Q: How does a small protein grip a site that mixes acidic and basic side chains, exposed backbone and a few nonpolar groups? My target is a Type 1 periplasmic binding fold superfamily protein from Bacteroidota.

Target sequence: MKSNIIKFSFAAALATVSFTACKKDEVKTPEPVEQELITTVKLKVTRLDDMSVKTFMYKVENGFGSTTQGAVTIDSVILAANKEYNVEVELLNEKENPAEDVTKEVKEESNEHLFIYQSNPATGNGSIGFGMGNKDGNGNPLNQTIKFITASAGKGGLTVTLKHEPTNKAATTPDAAGGETDVEATFPVRLQ

Starting minibinder, 63 residues: QIKMDYDEIFDIFVEAARKAIKNNDEEAKEELRELLKYLEENPDKEYEYQREYMIKFIKKILA

Predicted structure:
């Protein structure tokens, strides 16, 4: 098998403008800031016993973190009970045409990011357990891909949180991770 | 050098595995043999769990 894929990097560019009124001639060109706009969280879910695939999306018209989100579209995460799944999280900016693949940038900056998953309820009917995920360049969690282990049939919720510059890569809750929250997406869950 | 993303590798695995399971597809099984060789020869610290899962699964299908 040959890999011929050209990688496209979408690194967050941080640039500042500093103007000094003094007679020193230092000018820095302003550039757009810090974090990519994310409008779409896509969960690509593969059931590991039969390789069937489902996709679920959380879309925010004006992006996560905007003061006014606009229209919000949330899929229900409908999975089989008592199964194991591989889950890939994809992040998109659909304000761009074509849509911008923000996932690539997060993976290129893996050491500065952490995905955290929370099930409500944490255990019992309708809950999702979380297994191994992928790692960052330092061998710490990234969890952009992760195993889901579904419990018995029932209803629940799944929150996917992306942290930027967490101070604790081992955290399993967003508050314990520190840093800033880039995405917080809560999906309704139905296990059946 | 261009390196294929592990999410893309996993997608290739899923498609070939599905064909091999559902249709007993010999071309898909050959693709899985090629993928198995690549996976065994190329450890990956960031995707250890996916790599180990795919290796184990392919060996089971081809047994």
């Amino acid at each position: 098998m040959k890999s011929n894929i050209i990688k496209f990097s979408f690194a967050a560019a941080l640039a500042t403008v500093s103007f000094t009124a003094c007679k020193k001639d230092e000018v820095k060109t302003p550039e757009p800031v810090e974090q990519e706009l994310i409008t779409t969280v896509k969960l690509k879910v593969t059931r590991l016993d039969d390789m069937s695939v489902k996709t679920f999306m959380y879309k925010v018209e004006n992006g996560f973190g905007s003061t006014t989100q606009g229209a919000v579209t949330i899929d229900s995460v409908i999975l089989a009970a008592n199964k194991e799944y591989n889950v890939e999280v994809e992040l998109l900016n659909e304000k761009e045409n074509p849509a911008e693949d923000v996932t690539k940038e997060v993976k290129e900056e893996s050491n500065e990011h952490l995905f955290i998953y929370q099930s409500n309820p944490a255990t019992g009917n309708g809950s999702i357990g979380f297994g191994m995920g992928n790692k960052d360049g330092n061998g710490n969690p990234l969890n952009q891909t992760i195993k889901f282990i579904t419990a018995s049939a029932g209803k629940g919720g799944l929150t996917v949180t992306l942290k930027h510059e967490p101070t604790n890569k081992a955290a399993t809750t967003p508050d314990a991770a520190g840093g800033e929250t880039d995405v917080e997406a809560t999906f309704p869950v139905r296990l059946q | 050098q261009i390196k294929m993303d592990y999410d893309e590798i996993f997608d290739i695995f899923v498609e070939a595995a599905r064909k091999a399971i559902k249709n007993n597809d010999e071309e898909a099984k050959e693709e899985l043999r090629e993928l198995l060789k690549y996976l065994e020869e190329n450890p990956d610290k960031e995707y250890e769990y996916q790599r180990e899962y795919m290796i184990k699964f392919i060996k089971k299908i081809l047994a």

A: It has to cover nonpolar surface while finding partners for the polar groups it buries. All structures here, and all gains or losses of binding, are computed rather than measured.

Q: Is binding lost with the binder mutation Leu35Met?

A: Yes, predicted binding declines sharply, and no reliable complex emerges. Leu35, in helix 2, has no lasting contact with the target, so the interface doesn't explain this. The starting sequence remains the working design.

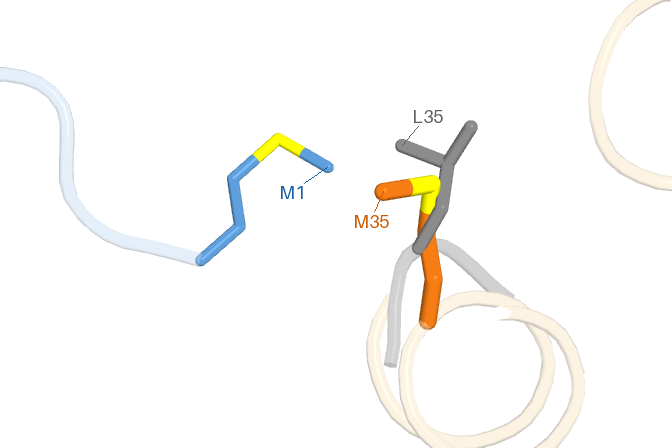
Leu35Met on the earlier pose near target Met1, with the old side chain gray, the new orange and target residues blue. Each close-up shows one of several predicted models, with close polar atoms joined by dashes; only those that persist from model to model count as bonds in the text.

Q: Suppose Asp7Ser is introduced. What happens to binding?

A: Predicted binding increases. In helix 1, Asp7 forms a salt bridge with target Lys107 and a hydrogen bond to target Gln144, but sits against the target's acidic Glu88. Serine gives up both bonds and hydrogen-bonds to Glu88 as the binder shifts. Relieving the repulsion probably outweighs the losses. Ser7 is carried forward.

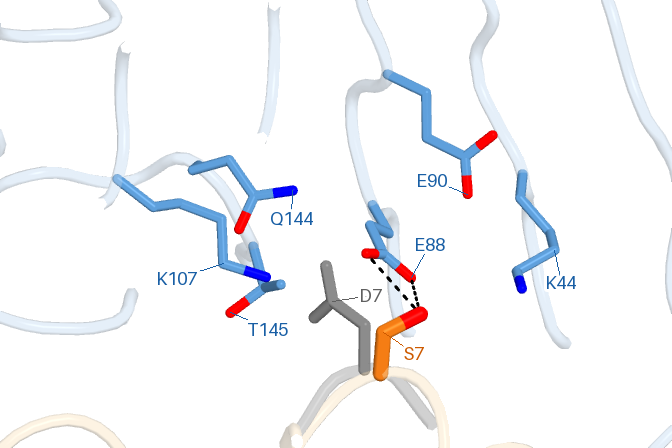
Asp7Ser with target Glu88, Lys107 and Gln144.

Q: Is binding better after Arg18Trp with Phe57Leu, or not?

A: It's predicted to be worse. Tryptophan still rests on target Met51 but lacks arginine's hydrogen bond to its backbone, while leucine in helix 3 only grazes the methionine that Phe57 covers. The binder moves, and its Tyr49 and Tyr53 lose hydrogen bonds too.

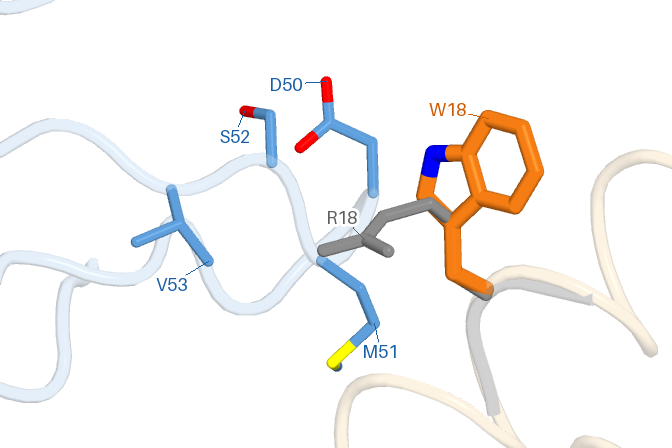
Arg18Trp beside target Met51.

Q: Is the variant with Val14Leu and Glu46His a better binder than the working design?

A: No, it's modelled as far poorer. Leu14 keeps valine's packing on target Thr46 and Met51. In the binder's loop, His46 keeps the backbone bond to target Lys135 and adds one to target Asp136, but its packing moves to target Gly137. Contacts elsewhere come and go, leaving no clear cause.

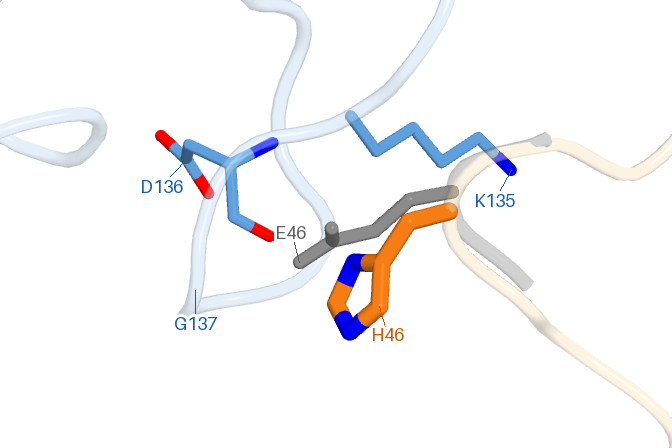
Glu46His near target Lys135, Asp136 and Gly137, with the old binder laid onto the new pose.

Q: Tell me what Arg18Lys with Tyr53Arg does to affinity.

A: It greatly lowers predicted affinity, leaving the binder's placement uncertain. Beforehand, Arg18 and Tyr53 lie against target Met51 and Leu48 respectively and bond to their backbones. A charge may suit the leucine contact poorly, but neither mutation is isolated.

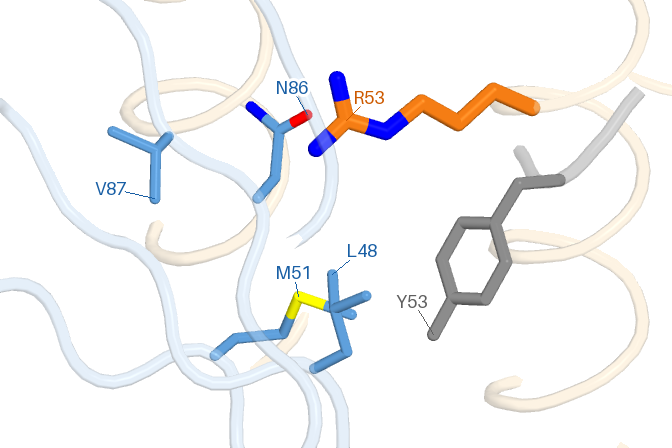
Tyr53Arg on the earlier pose, near target Leu48 and Met51.

Q: Is binding lost with Glu46Gln and Phe57Lys?

A: No, the prediction is a gain. Gln46 keeps glutamate's contacts and adds a hydrogen bond to the backbone of target Lys135. Lys57 trades phenylalanine's packing for a light touch on target Leu48, Asp49 and Met51, and binder Gln50 replaces Tyr49 in bonding to target Thr145. Removing an acid beside target Asp136 may help, as may adding a base near Asp49. Both mutations join the working design.

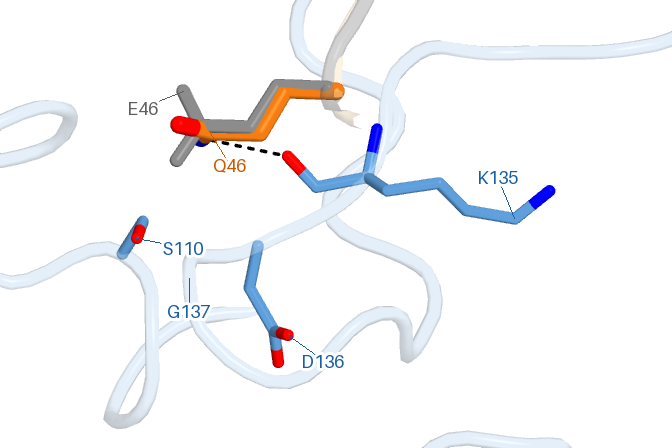
Glu46Gln beside target Lys135 and Asp136.

Q: What happens to binding if Phe10Tyr and Tyr47Arg go in?

A: Computed binding decreases steeply, with no dependable docking. Phe10 ordinarily sits on target Thr46 and Asn86, while loop residue Tyr47 both touches and hydrogen-bonds to target Asn134. Disturbing either ring could be responsible.

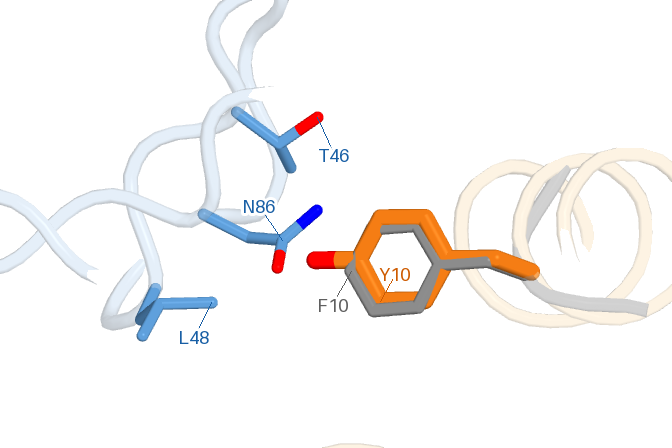
Phe10Tyr on the earlier pose, near target Thr46 and Asn86.

Q: Is binding better after Phe10Ser with Phe13Tyr?

A: No, it's predicted to be much worse, without a convincing complex. Serine removes the ring covering target Thr46 and Asn86, and tyrosine adds a hydroxyl to the ring against target Met51. This face of helix 1 may need to stay nonpolar.

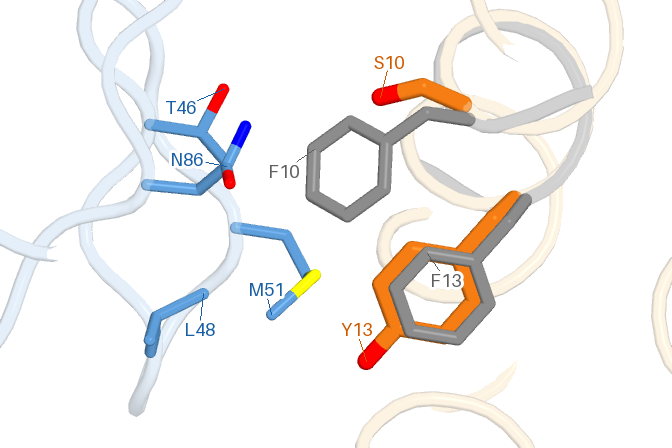
Phe10Ser and Phe13Tyr on the earlier pose, near target Thr46, Met51 and Asn86.

Q: Does Ser7Thr with Gln46Glu make a better binder than the working design?

A: No, a poorer one in the predictions. Thr7 touches target Glu88 without serine's hydrogen bond, and Glu46 loses glutamine's extra bond to target Lys135. Either loss could matter.

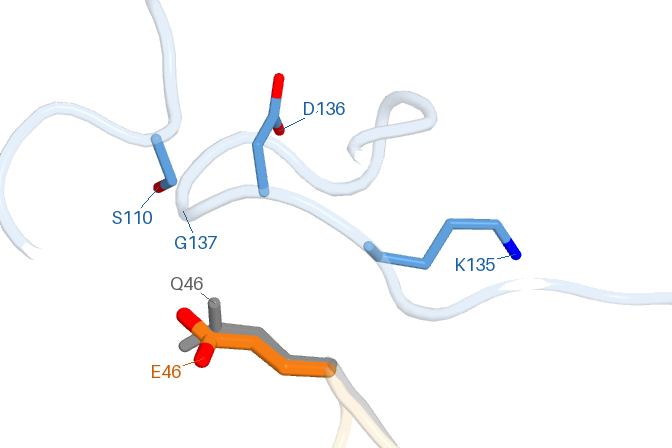
Gln46Glu beside target Lys135 and Asp136.

Q: Tell me what Lys22Ala does to affinity.

A: It leaves predicted affinity about unchanged. Neither side chain at this helix 1 position steadily engages the target, although binder Arg18 slips off target Met51. The working design keeps lysine.

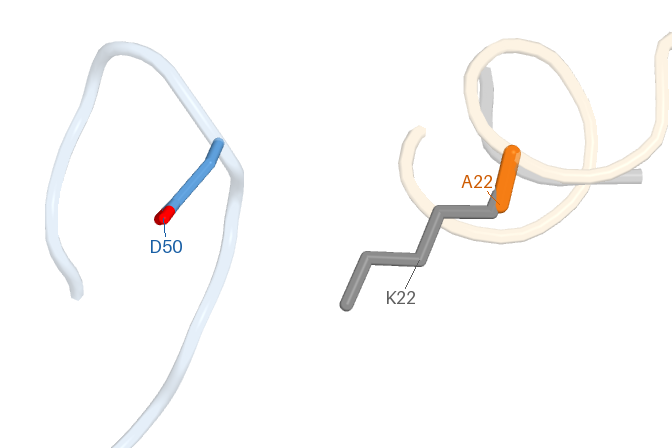
Lys22Ala with target Asp50.

Q: Is binding lost with Phe13Arg and Tyr47His?

A: Yes, modelled binding falls heavily, and the binder can't be placed reliably. Arginine puts a charge where phenylalanine meets target Met51, and histidine may be too short to reproduce tyrosine's bond to target Asn134. Their effects can't be separated.

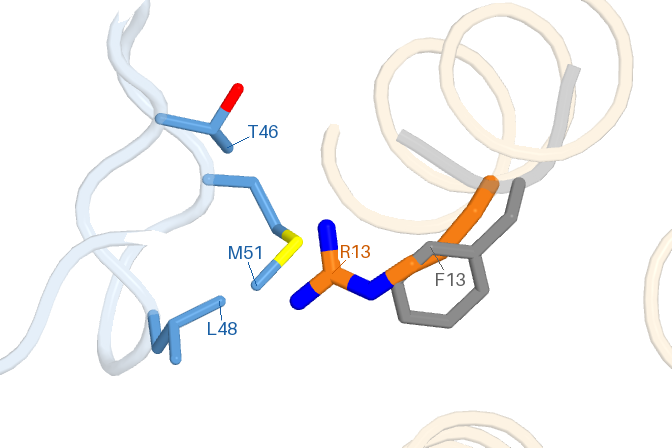
Phe13Arg on the earlier pose, near target Leu48 and Met51.

Q: Suppose Gln46Asp and Tyr49Leu come next. What happens?

A: Predicted binding decreases greatly. Asp46 keeps the backbone pairing with target Lys135 but loses the extra bond and the contact with target Asp136. In helix 3, Tyr49 spans target Met132 and Lys147, whereas leucine reaches only the methionine. Both shorter side chains seem to cover too little.

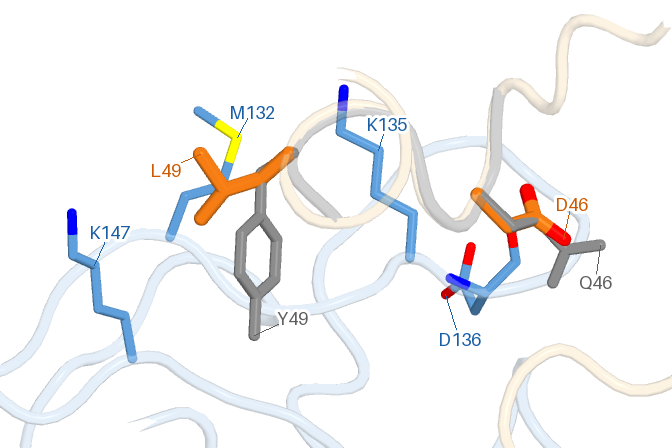
Gln46Asp and Tyr49Leu near target Met132, Lys135, Asp136 and Lys147, with the old binder laid onto the new pose.

Q: Is binding better after Asn24Gly with Gln46Ser, or not?

A: It's computed to be far worse, with no trustworthy bound arrangement. Serine may fall short of glutamine's contacts with target Lys135 and Asp136. Asn24 has no steady target partner, but glycine could loosen its loop.

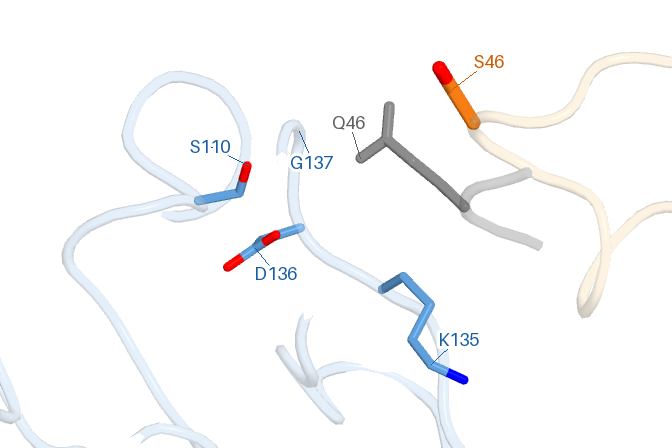
Gln46Ser on the earlier pose, near target Lys135 and Asp136.

Q: Is the variant with Gln46Glu and Lys57Gln better than the working design?

A: No, it's expected to bind more poorly. Glu46 again forfeits the extra bond to target Lys135, and Gln57 loses lysine's faint contacts around target Asp49. Both mutations make the binder more negative near target aspartates, which may contribute.

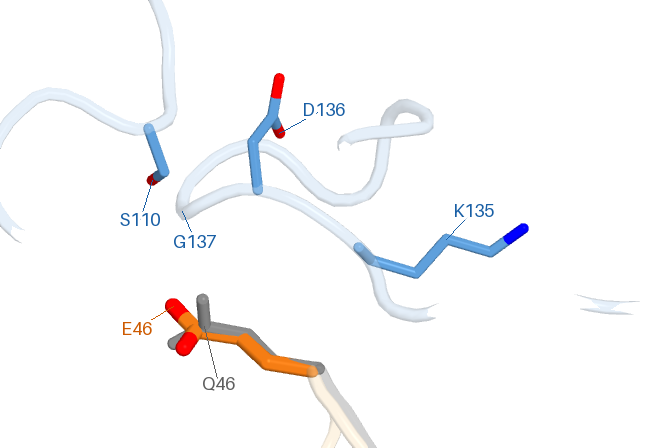
Gln46Glu with target Lys135, Asp136 and Gly137.

Q: Tell me what Val14Ile with Tyr53Ile does to affinity.

A: It lowers modelled affinity. Ile14 keeps target Thr46 but exchanges target Met51 for Val53. Ile53 still touches target Leu48 but loses tyrosine's backbone bond and Met51 contact. The binder shifts, and new contacts from its Lys57 apparently don't compensate.

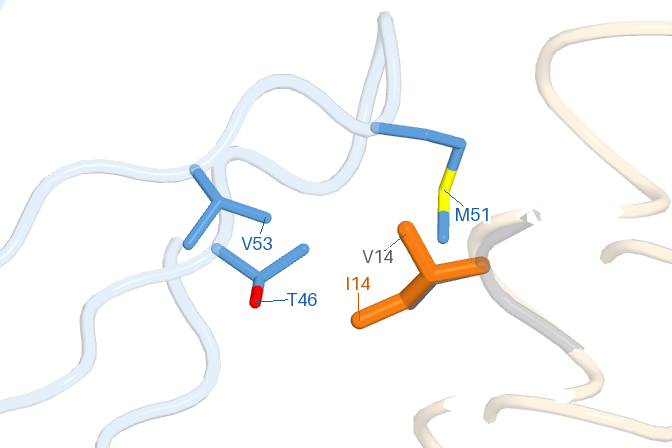
Val14Ile near target Thr46, Met51 and Val53, with the old binder laid onto the new pose.

Q: Is binding lost with Ser7Arg and Val14Leu?

A: Yes, predicted binding declines. Arg7 gains salt bridges to target Glu90 and Asp101, but loses serine's bond to target Glu88 and approaches the target's positive Lys107. Leu14 keeps valine's partners, though its bulk may contribute to a shift in the binder's position.

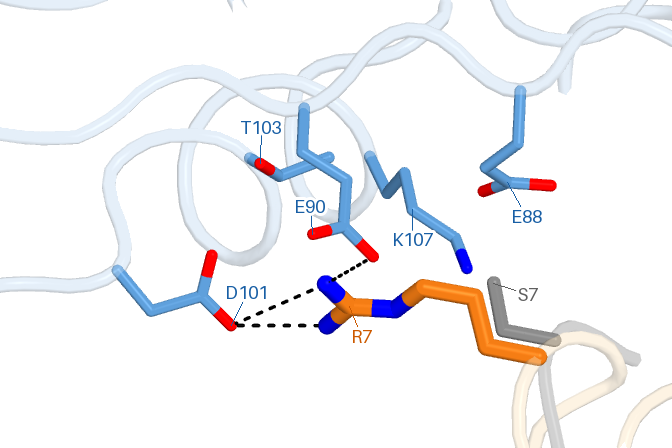
Ser7Arg among target Glu88, Glu90, Asp101 and Lys107.

Q: What happens to binding with Arg18Glu?

A: Predicted binding stays about level. Arginine leans on target Met51 and glutamate only brushes it, so this contact appears dispensable. The working design keeps arginine.

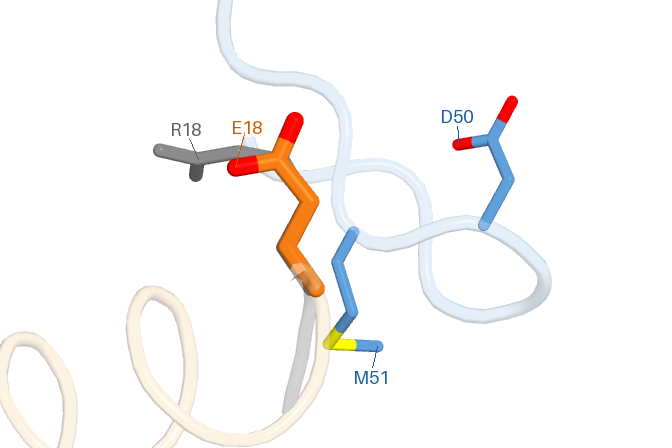
Arg18Glu near target Asp50 and Met51.

Q: Is binding better after Tyr53Leu?

A: Not better; it's about unchanged in the prediction, and tyrosine stays. Leucine retains packing on target Leu48 but loses the backbone bond and target Met51. Binder Lys57 now bonds to the backbones of target Leu48 and Asp49, perhaps compensating.

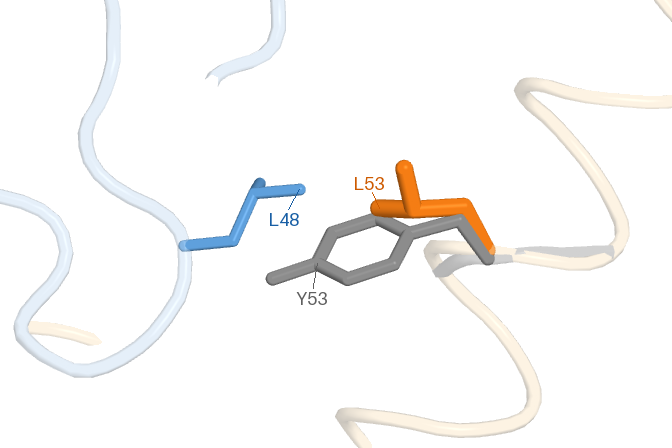
Tyr53Leu beside target Leu48, with the old binder laid onto the new pose.

Q: Which design comes out best overall?

A: The one carrying Asp7Ser, Glu46Gln and Phe57Lys. It has a confidently modelled interface and is predicted to bind better than the start.

Final sequence: QIKMDYSEIFDIFVEAARKAIKNNDEEAKEELRELLKYLEENPDKQYEYQREYMIKKIKKILA

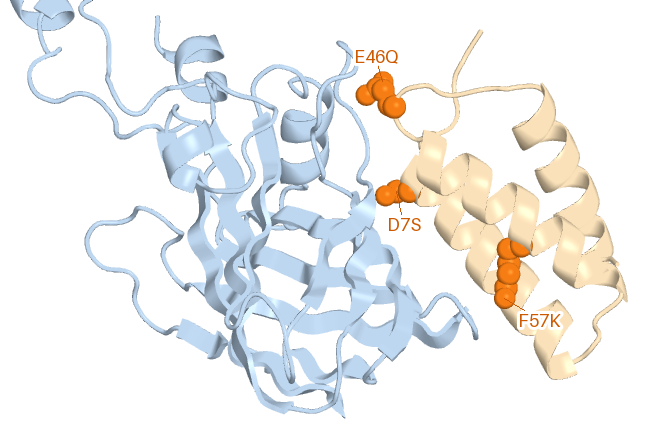
The final complex, with the target pale blue, the binder pale orange and the changed side chains as orange spheres.

Q: So what does this target want from a binder?

A: The predictions favor a nonpolar helix face, with binder Phe10, Phe13 and Val14 covering the patch around target Thr46 and Met51. They also favor keeping binder Tyr47 against target Asn134 and binder Tyr49 against target Met132, though all this evidence comes from paired mutations. Binder position 53 can meet target Leu48 with tyrosine or leucine, and positions 18 and 22 tolerate glutamate and alanine respectively.

Among polar contacts, they favor a small, neutral hydrogen-bond donor, serine, at binder position 7 facing target Glu88. Glutamine at 46, bonding to the backbone of target Lys135, is favored together with lysine at 57. Binder Asp5 and Asp11 retain salt bridges to target Lys107 and Lys44.

The predictions argue against acids at binder positions 7 and 46, and against methionine at 35. Variants that make 10 or 13 more polar, or enlarge 14, also fare worse.